# A nanobody against a yeast glutaredoxin domain

The target is a glutaredoxin domain-containing protein from the yeast family Saccharomycetaceae. Its binding site spans helices, a strand and loops, mixing charged side chains with exposed hydrophobic ones.

Target sequence: MVSQETINHVKDLINEKDVFVASKSYCPYSKAALNTLFTELNVPTSKALVLQVNQLPEGSDIQDALLELTGQRTVPNIYIKGKHIGGNDDLQILKQSGKLEKLLEGILE

Starting nanobody, a VHH of 115 residues: QVQLQESGGGLVQPGGSLRLSCAASGSKVRIDLMGWYRQPPGKQREWVATIKYDGSTVYADSVKGRFAISRDNAKNTVYLQMNDLKPEDTAVYYCNAHYGIGMSWGQGTQVTVSS

This is the structural model for those sequences.
């Protein structure tokens, strides 16, 4: 179903910026993750790429590629510095432990 | 807000060529990804090609070898060179841009490939 070219394209997108999020604009968990990253922690938007997959005709193919790469099809699907973080619950756990701010060192400066 | 304006559509015979342009305006923000999509008559909008800021490209299988996407970062403009056009390439062609957490669509330009 998903082509190798699509998988390679998504790999490139994940590494385009310091922060990558596959999101759906109506999803409360996606909204929470974006709020944590961009409002609470002030990650510069210039260092991020957010794809609202519900607003792209290839959005389902992007989710299929992410499933192949990570085992996770669901949104939010979060990468920081090319590393798969997971979903919103994973992000909030990293924040609560203080590890998220450490991971974002150099990005927030 | 980034605004996108497509141009260059028209009527062309099979085997012919067209060059589409899409200019971005309204913000000086870096545009990370620019792309072309198309909506054939009676069908859903489909992805055609994407170009990153560094010039790297990716194409849908149906257009590989016939279409070439390029961009001029100084002008915030993306182009689609369409060669060897076929009747199935008939569609409204839409420009798309991603810039950080934002995204914009153009209003579209009609391409008709007909004898």
């Amino acid at each position: 179903m998903v082509s190798q070219e699509t998988i390679n394209h998504v790999k490139d997108l994940i590494n385009e910026k310091d922060v990558f999020v596959a999101s759906k604009s109506y999803c409360p968990y996606s909204k929470a993750a974006l709020n944590t990253l961009f409002t609470e922690l002030n990650v510069p938007t210039s260092k991020a790429l957010v794809l609202q997959v519900n607003q792209l005709p290839e959005g389902s193919d992007i989710q299929d590629a992410l499933l192949e790469l990570t085992g996770q099809r669901t949104v939010p699907n979060i990468y920081i510095k090319g590393k798969h973080i997971g979903g919103n619950d994973d992000l909030q756990i990293l924040k609560q432990s203080g590890k998220l701010e450490k991971l974002l060192e150099g990005i927030l400066e | 807000q980034v605004q996108l304006q497509e141009s260059g559509g028209g009527l062309v015979q099979p085997g012919g060529s067209l060059r589409l342009s899409c200019a971005a305006s309204g913000s000086k923000v870096r545009i990370d990804l620019m792309g072309w999509y198309r909506q054939p008559p009676g069908k859903q909008r489909e992805w055609v090609a994407t170009i990153k800021y560094d010039g790297s490209t990716v194409y849908a299988d149906s257009v590989k070898g016939r279409f070439a996407i390029s961009r001029d970062n100084a002008k915030n403009t993306v182009y689609l060179q369409m060669n060897d056009l076929k009747p199935e390439d008939t569609a409204v062609y839409y420009c798309n841009a991603h810039y950080g957490i934002g995204m914009s669509w153009g209003q579209g330009t009609q391409v008709t490939v007909s004898s």

Numbering runs sequentially along each chain, without an antibody scheme. The binder's CDR1 and CDR2 face a target helix bearing Glu5, His9, Asp12, Leu13 and Glu16. CDR3 lies along the target strand around Val50, while the framework meets the target's Pro57 and Glu58.

Every structure here, and every gain, loss or tie, is computed rather than measured. Each mutant is made from the best design so far, the template, and compared with it.

## CDR3 and CDR1 at the hydrophobic surface

True or false: with I101E, the binder no longer binds as well as the template? True, it is predicted to bind far less well. The binder's Ile101, in CDR3, rests against the target's Phe38, Thr45 and Val50. With glutamate, the complex cannot be modelled reliably, probably because burying a charge on this largely nonpolar patch is costly. Ile101 stays.

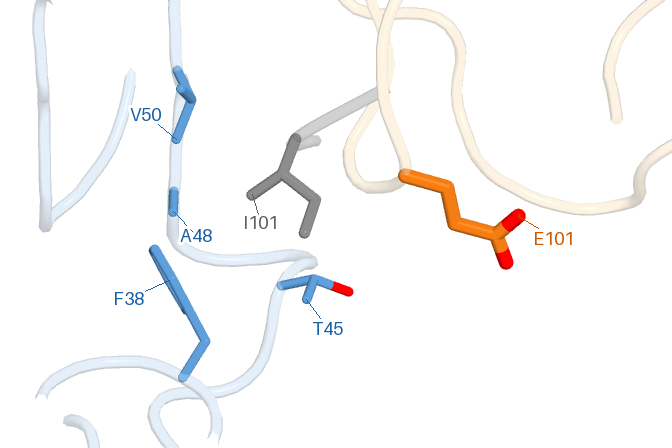
I101E laid onto the template's pose, with the old side chain gray, the new one orange, and target Phe38, Thr45, Ala48 and Val50 blue. Dashes in these pictures mark polar contacts in a single prediction; some don't hold up in repeat predictions, and the text doesn't count them.

Will H98F let the binder engage the target more strongly? No, predicted binding is far weaker. His98, also in CDR3, touches the target's Leu51 and Leu56, whereas the mutant finds no dependable placement. Phenylalanine suits leucines chemically, so its larger ring may be the wrong shape for this space.

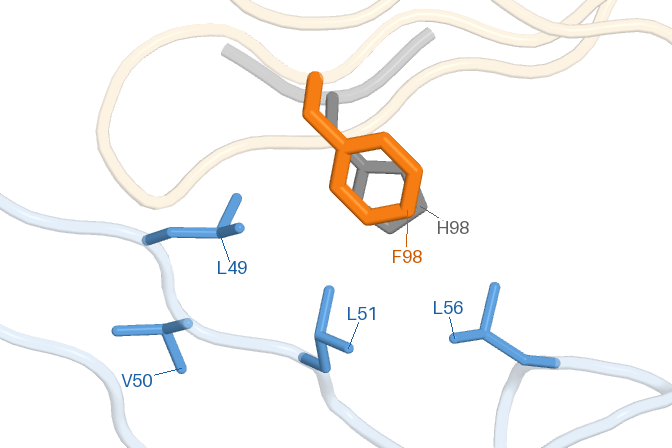
H98F beside target Leu49, Val50, Leu51 and Leu56.

What does L33A do to affinity? Computed affinity falls sharply. Leu33 of CDR1 lies against the target's Leu13 and Leu49, bridging helix and strand. Alanine is presumably too short to fill that gap, and the binder's position becomes uncertain. The starting design remains the template.

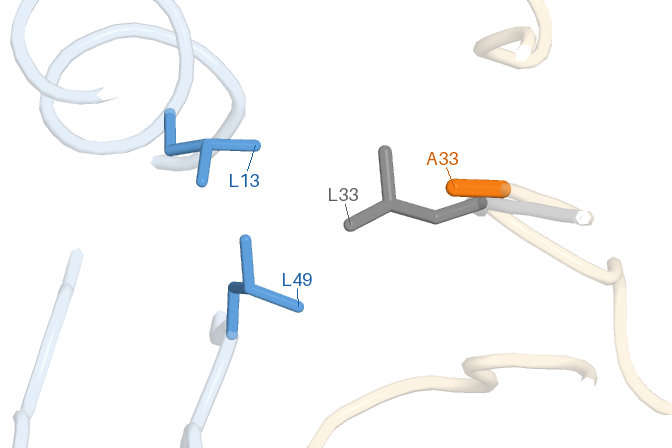
L33A laid onto the template's pose, with target Leu13 and Leu49.

## The helix and the neighboring nonpolar patches

True or false: V58S weakens binding? False; the mutant is predicted to bind better. Val58 of CDR2 contacts the target's Glu5 and His9. Serine keeps only His9, while the binder's Lys52 gains packing against target Glu16. A small hydroxyl side chain plausibly suits this polar face better than a hydrophobic one. V58S enters the template.

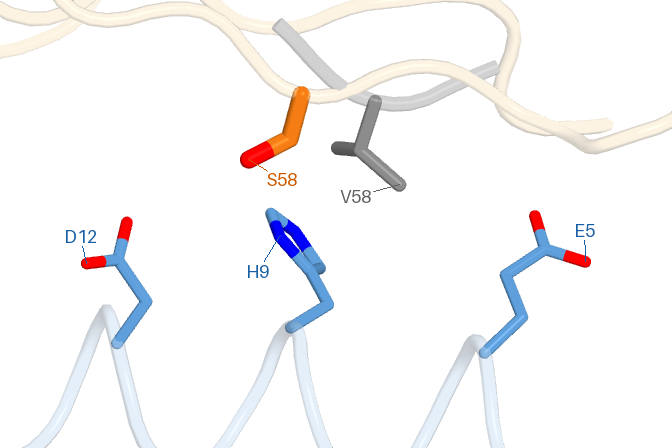
V58S with target Glu5, His9 and Asp12.

Will I101F give the binder a stronger hold? No, a much weaker one is predicted. Where isoleucine fits against the target's Phe38, Thr45 and Val50, phenylalanine yields no trustworthy arrangement. Being hydrophobic is apparently not enough, and the ring may be too bulky. Ile101 stays.

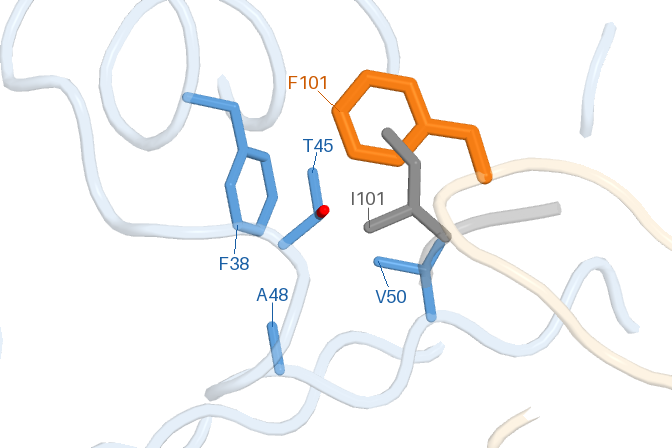
I101F near target Phe38, Thr45, Ala48 and Val50.

How does L33Y affect affinity? Predicted affinity drops steeply. Leucine's fit against the target's Leu13 and Leu49 gives way to an unreliable model of the complex. Since both alanine and tyrosine fare badly, this CDR1 position seems to need a medium-sized nonpolar side chain, and Leu33 is kept.

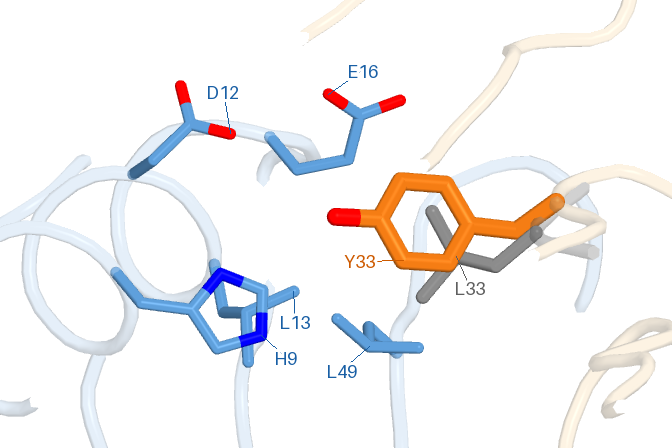
L33Y with target His9, Asp12, Leu13, Glu16 and Leu49.

## Along CDR3

True or false: with M103N, the binder falls short of the template? True, it is expected to bind less well. The binder's Met103 leans on the target's Gln55, while asparagine only grazes Gln52 and Gln55. The shorter amide probably gives up packing without earning a hydrogen bond in return. Methionine stays.

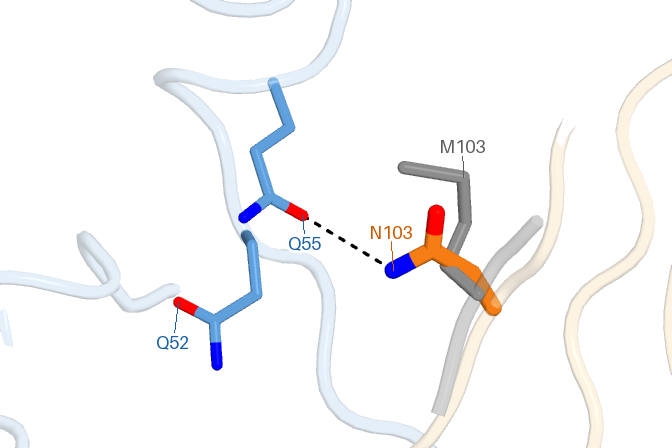
M103N beside target Gln52 and Gln55.

Will H98I make this template engage more strongly? No, less strongly in the prediction. Here the binder's His98 only brushes the target's Leu49, Val50, Leu51 and Leu56, and the isoleucine mutant cannot be placed with certainty. These contacts do not explain why a nonpolar side chain loses among nonpolar neighbors. The template is unchanged.

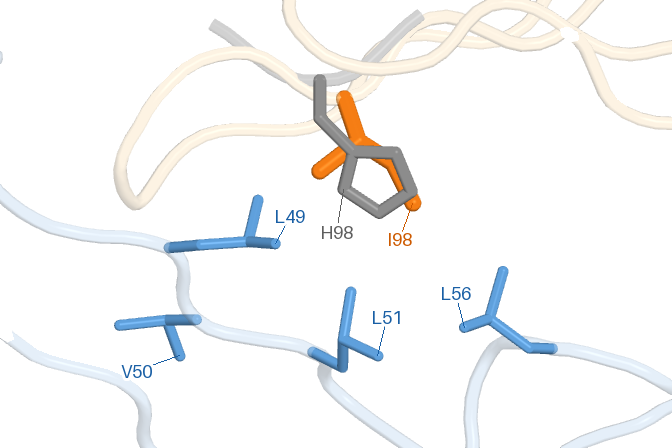
H98I with target Leu49, Val50, Leu51 and Leu56.

What is the effect of Y99W on affinity? None is discernible in the prediction. Neither ring at this CDR3 position keeps a lasting contact with the target, which may be why the swap is tolerated. Elsewhere, the binder's Lys64 gains packing with target Glu5, to no evident benefit. The template keeps Tyr99.

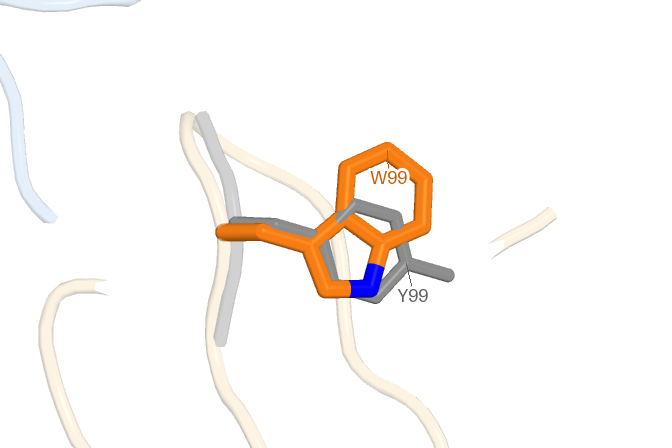
Y99W, with no target residue close enough to be drawn.

## Charged residues of CDR1 and CDR2

True or false: R30E leaves the binder weaker than the template? True, and the predicted loss is large. In this template, Arg30 of CDR1 sits near the like-charged target Lys17, so a reversal might look helpful, yet the mutant has no convincing bound position. One possibility is that glutamate adds too much negative charge near target Glu16 and the binder's own Asp32. Arg30 stays.

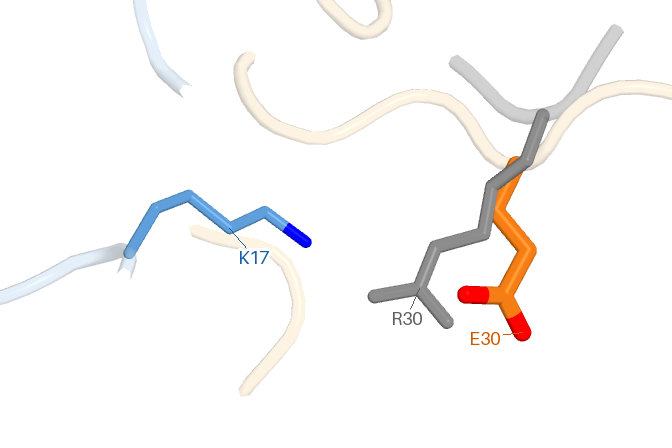
R30E near target Lys17.

Will D54S strengthen the interaction? Yes, modelled binding improves. Neither residue at this CDR2 position touches the target consistently, and the binder's Lys52 even loses its salt bridge to target Glu16, so direct contacts do not explain the gain. Removing a negative charge may ease longer-range repulsion from the acidic helix. The template now carries D54S/V58S.

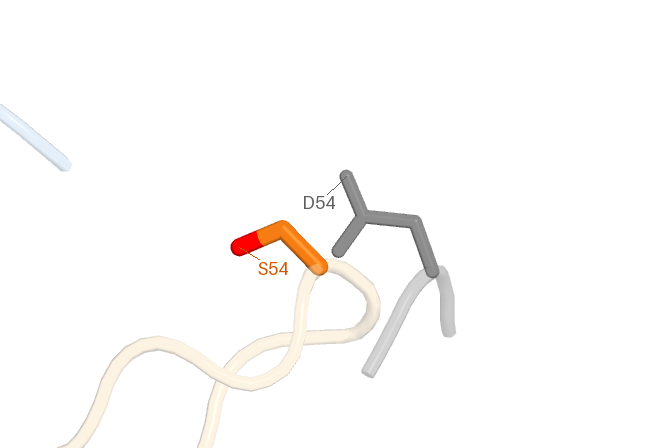
D54S, with no target residue near enough to be shown.

How does affinity respond to K52Y? Computed affinity decreases. Lys52 of CDR2 hydrogen-bonds to the target's His9, lies against Asp12 and Glu16, and forms a salt bridge with Asp12. Tyrosine bonds to both the side chain and backbone of His9 and spreads across His9, Asp12, Leu13 and Glu16, while the binder's Lys64 gains packing with target Glu5. The broader contact may not repay the cost of fitting a bulky ring among acidic residues. The change is dropped.

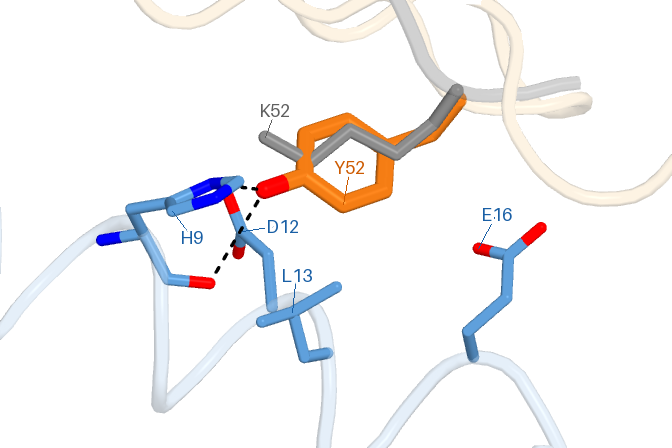
K52Y with target His9, Asp12, Leu13 and Glu16.

## CDR3 against the strand and loop

True or false: with N96L, the binder holds the target less well? True, according to the prediction. At the base of CDR3, asparagine and leucine alike only skim the target's Leu56, and in the mutant the binder's His98 loses its packing against target Leu51. Leucine seems to disturb a neighbor while adding little itself. Asn96 stays.

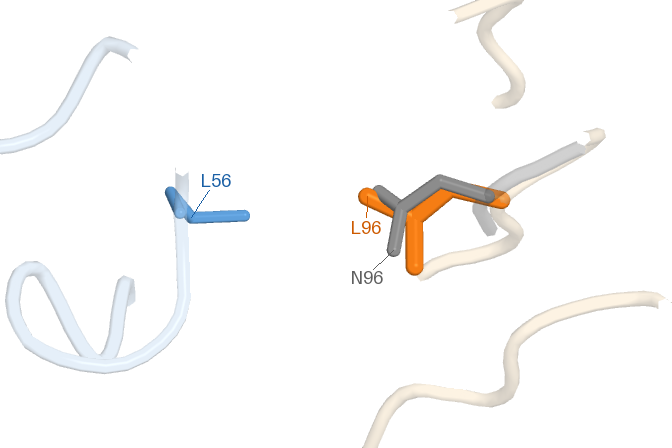
N96L beside target Leu56.

Will H98I, now made on the D54S/V58S template, tighten binding? Yes, it is predicted to bind more strongly. Isoleucine keeps histidine's contacts with the target's Leu51 and Leu56, and the binder's Met103 now reaches Leu56 too. Packing is lost between binder Asp32 and target Lys17, and between binder Lys52 and target Glu16.

An aliphatic side chain plausibly suits these leucines, but the same change loses without D54S. Its benefit therefore appears to depend on how the rest of the binder sits. H98I joins the template.

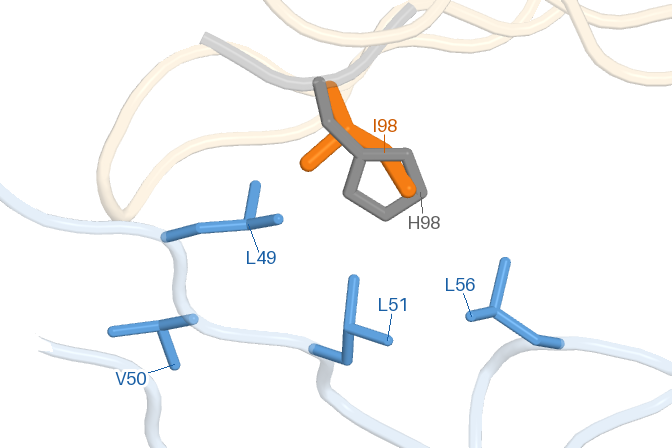
H98I among target Leu49, Val50, Leu51 and Leu56.

What effect does I101L have on affinity? A large decrease is predicted. Leucine touches the same target residues as isoleucine, Phe38, Thr45 and Val50, but the backbone hydrogen bond between binder Gly100 and target Val50 disappears. Isoleucine branches next to the backbone and favors an extended chain, which may hold its neighbor in place for that bond. Ile101 is retained.

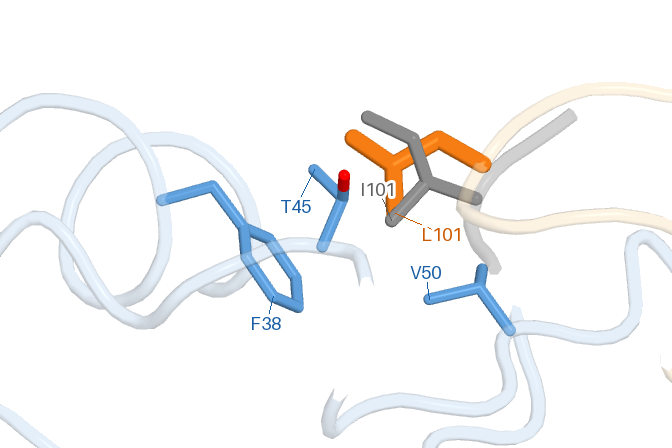
I101L with target Phe38, Thr45 and Val50.

## CDR2 on the helix

True or false: S58A costs the binder some of its grip? True, predicted binding is far weaker. Both side chains touch the target's His9, so the contacts offer no explanation. Serine outperforms valine and alanine in their respective comparisons, which suggests that its hydroxyl matters more than small size alone. Ser58 stays.

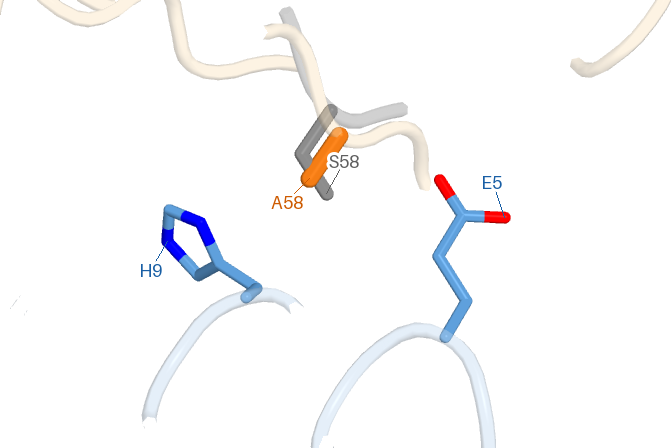
S58A near target Glu5 and His9.

Will K52S let the binder engage more strongly? Yes, more strongly in the prediction. In this template, the binder's Lys52 hydrogen-bonds to target His9 and rests on Asp12 and Leu13. Serine bonds to Glu16 instead, and the binder's Thr50 trades packing against His9 for a hydrogen bond to it.

Elsewhere, binder Asp32 settles against target Lys17 and Leu49, while binder Leu33 and Arg45 lose their packing with target Leu49 and Pro57, respectively. Given tyrosine's result, a compact polar residue may let CDR2 fit the helix better. K52S is carried forward.

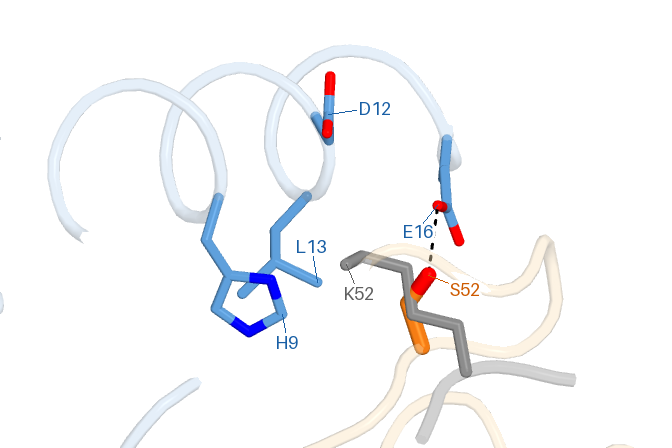
K52S with target His9, Asp12, Leu13 and Glu16.

## The whole interface

The best design carries K52S/D54S/V58S/H98I. It is predicted to bind far better than the starting nanobody, and its interface is modelled with confidence.

Its sequence: QVQLQESGGGLVQPGGSLRLSCAASGSKVRIDLMGWYRQPPGKQREWVATISYSGSTSYADSVKGRFAISRDNAKNTVYLQMNDLKPEDTAVYYCNAIYGIGMSWGQGTQVTVSS

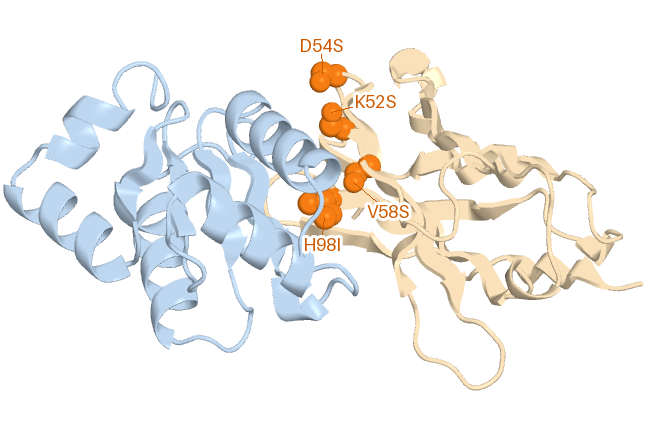
The final complex, with the target pale blue, the binder pale orange, and side chains that differ from the start as orange spheres.

So what does this target want from a binder? On its hydrophobic surface, the predictions favor nonpolar side chains of particular shapes: binder Leu33 against target Leu13, Ile101 against Phe38, Thr45 and Val50, and, once D54S is present, Ile98 against Leu51 and Leu56. They also favor keeping the binder's Gly100 bonded to the backbone of target Val50, and Met103 against target Gln55.

Along the acidic helix, they favor serines at binder positions 52, 54 and 58. In the final model, Ser52 and Ser54 hydrogen-bond to target Glu16, while Thr50, Ser56 and Ser58 gather around target His9. The binder's Asp32 and Lys64 form salt bridges with target Lys17 and Glu5, and its Tyr37 and Trp47 meet target Glu58, though no mutant tests these four positions.

The predictions disfavor the bulky rings tried at binder positions 33, 52, 98 and 101, glutamate at 30 or 101, alanine at 33 or 58, asparagine at 103, and leucine at 96 or 101. They favor a binder that offers closely fitted aliphatic side chains to the nonpolar surface and small hydroxyl groups to the polar face of the helix.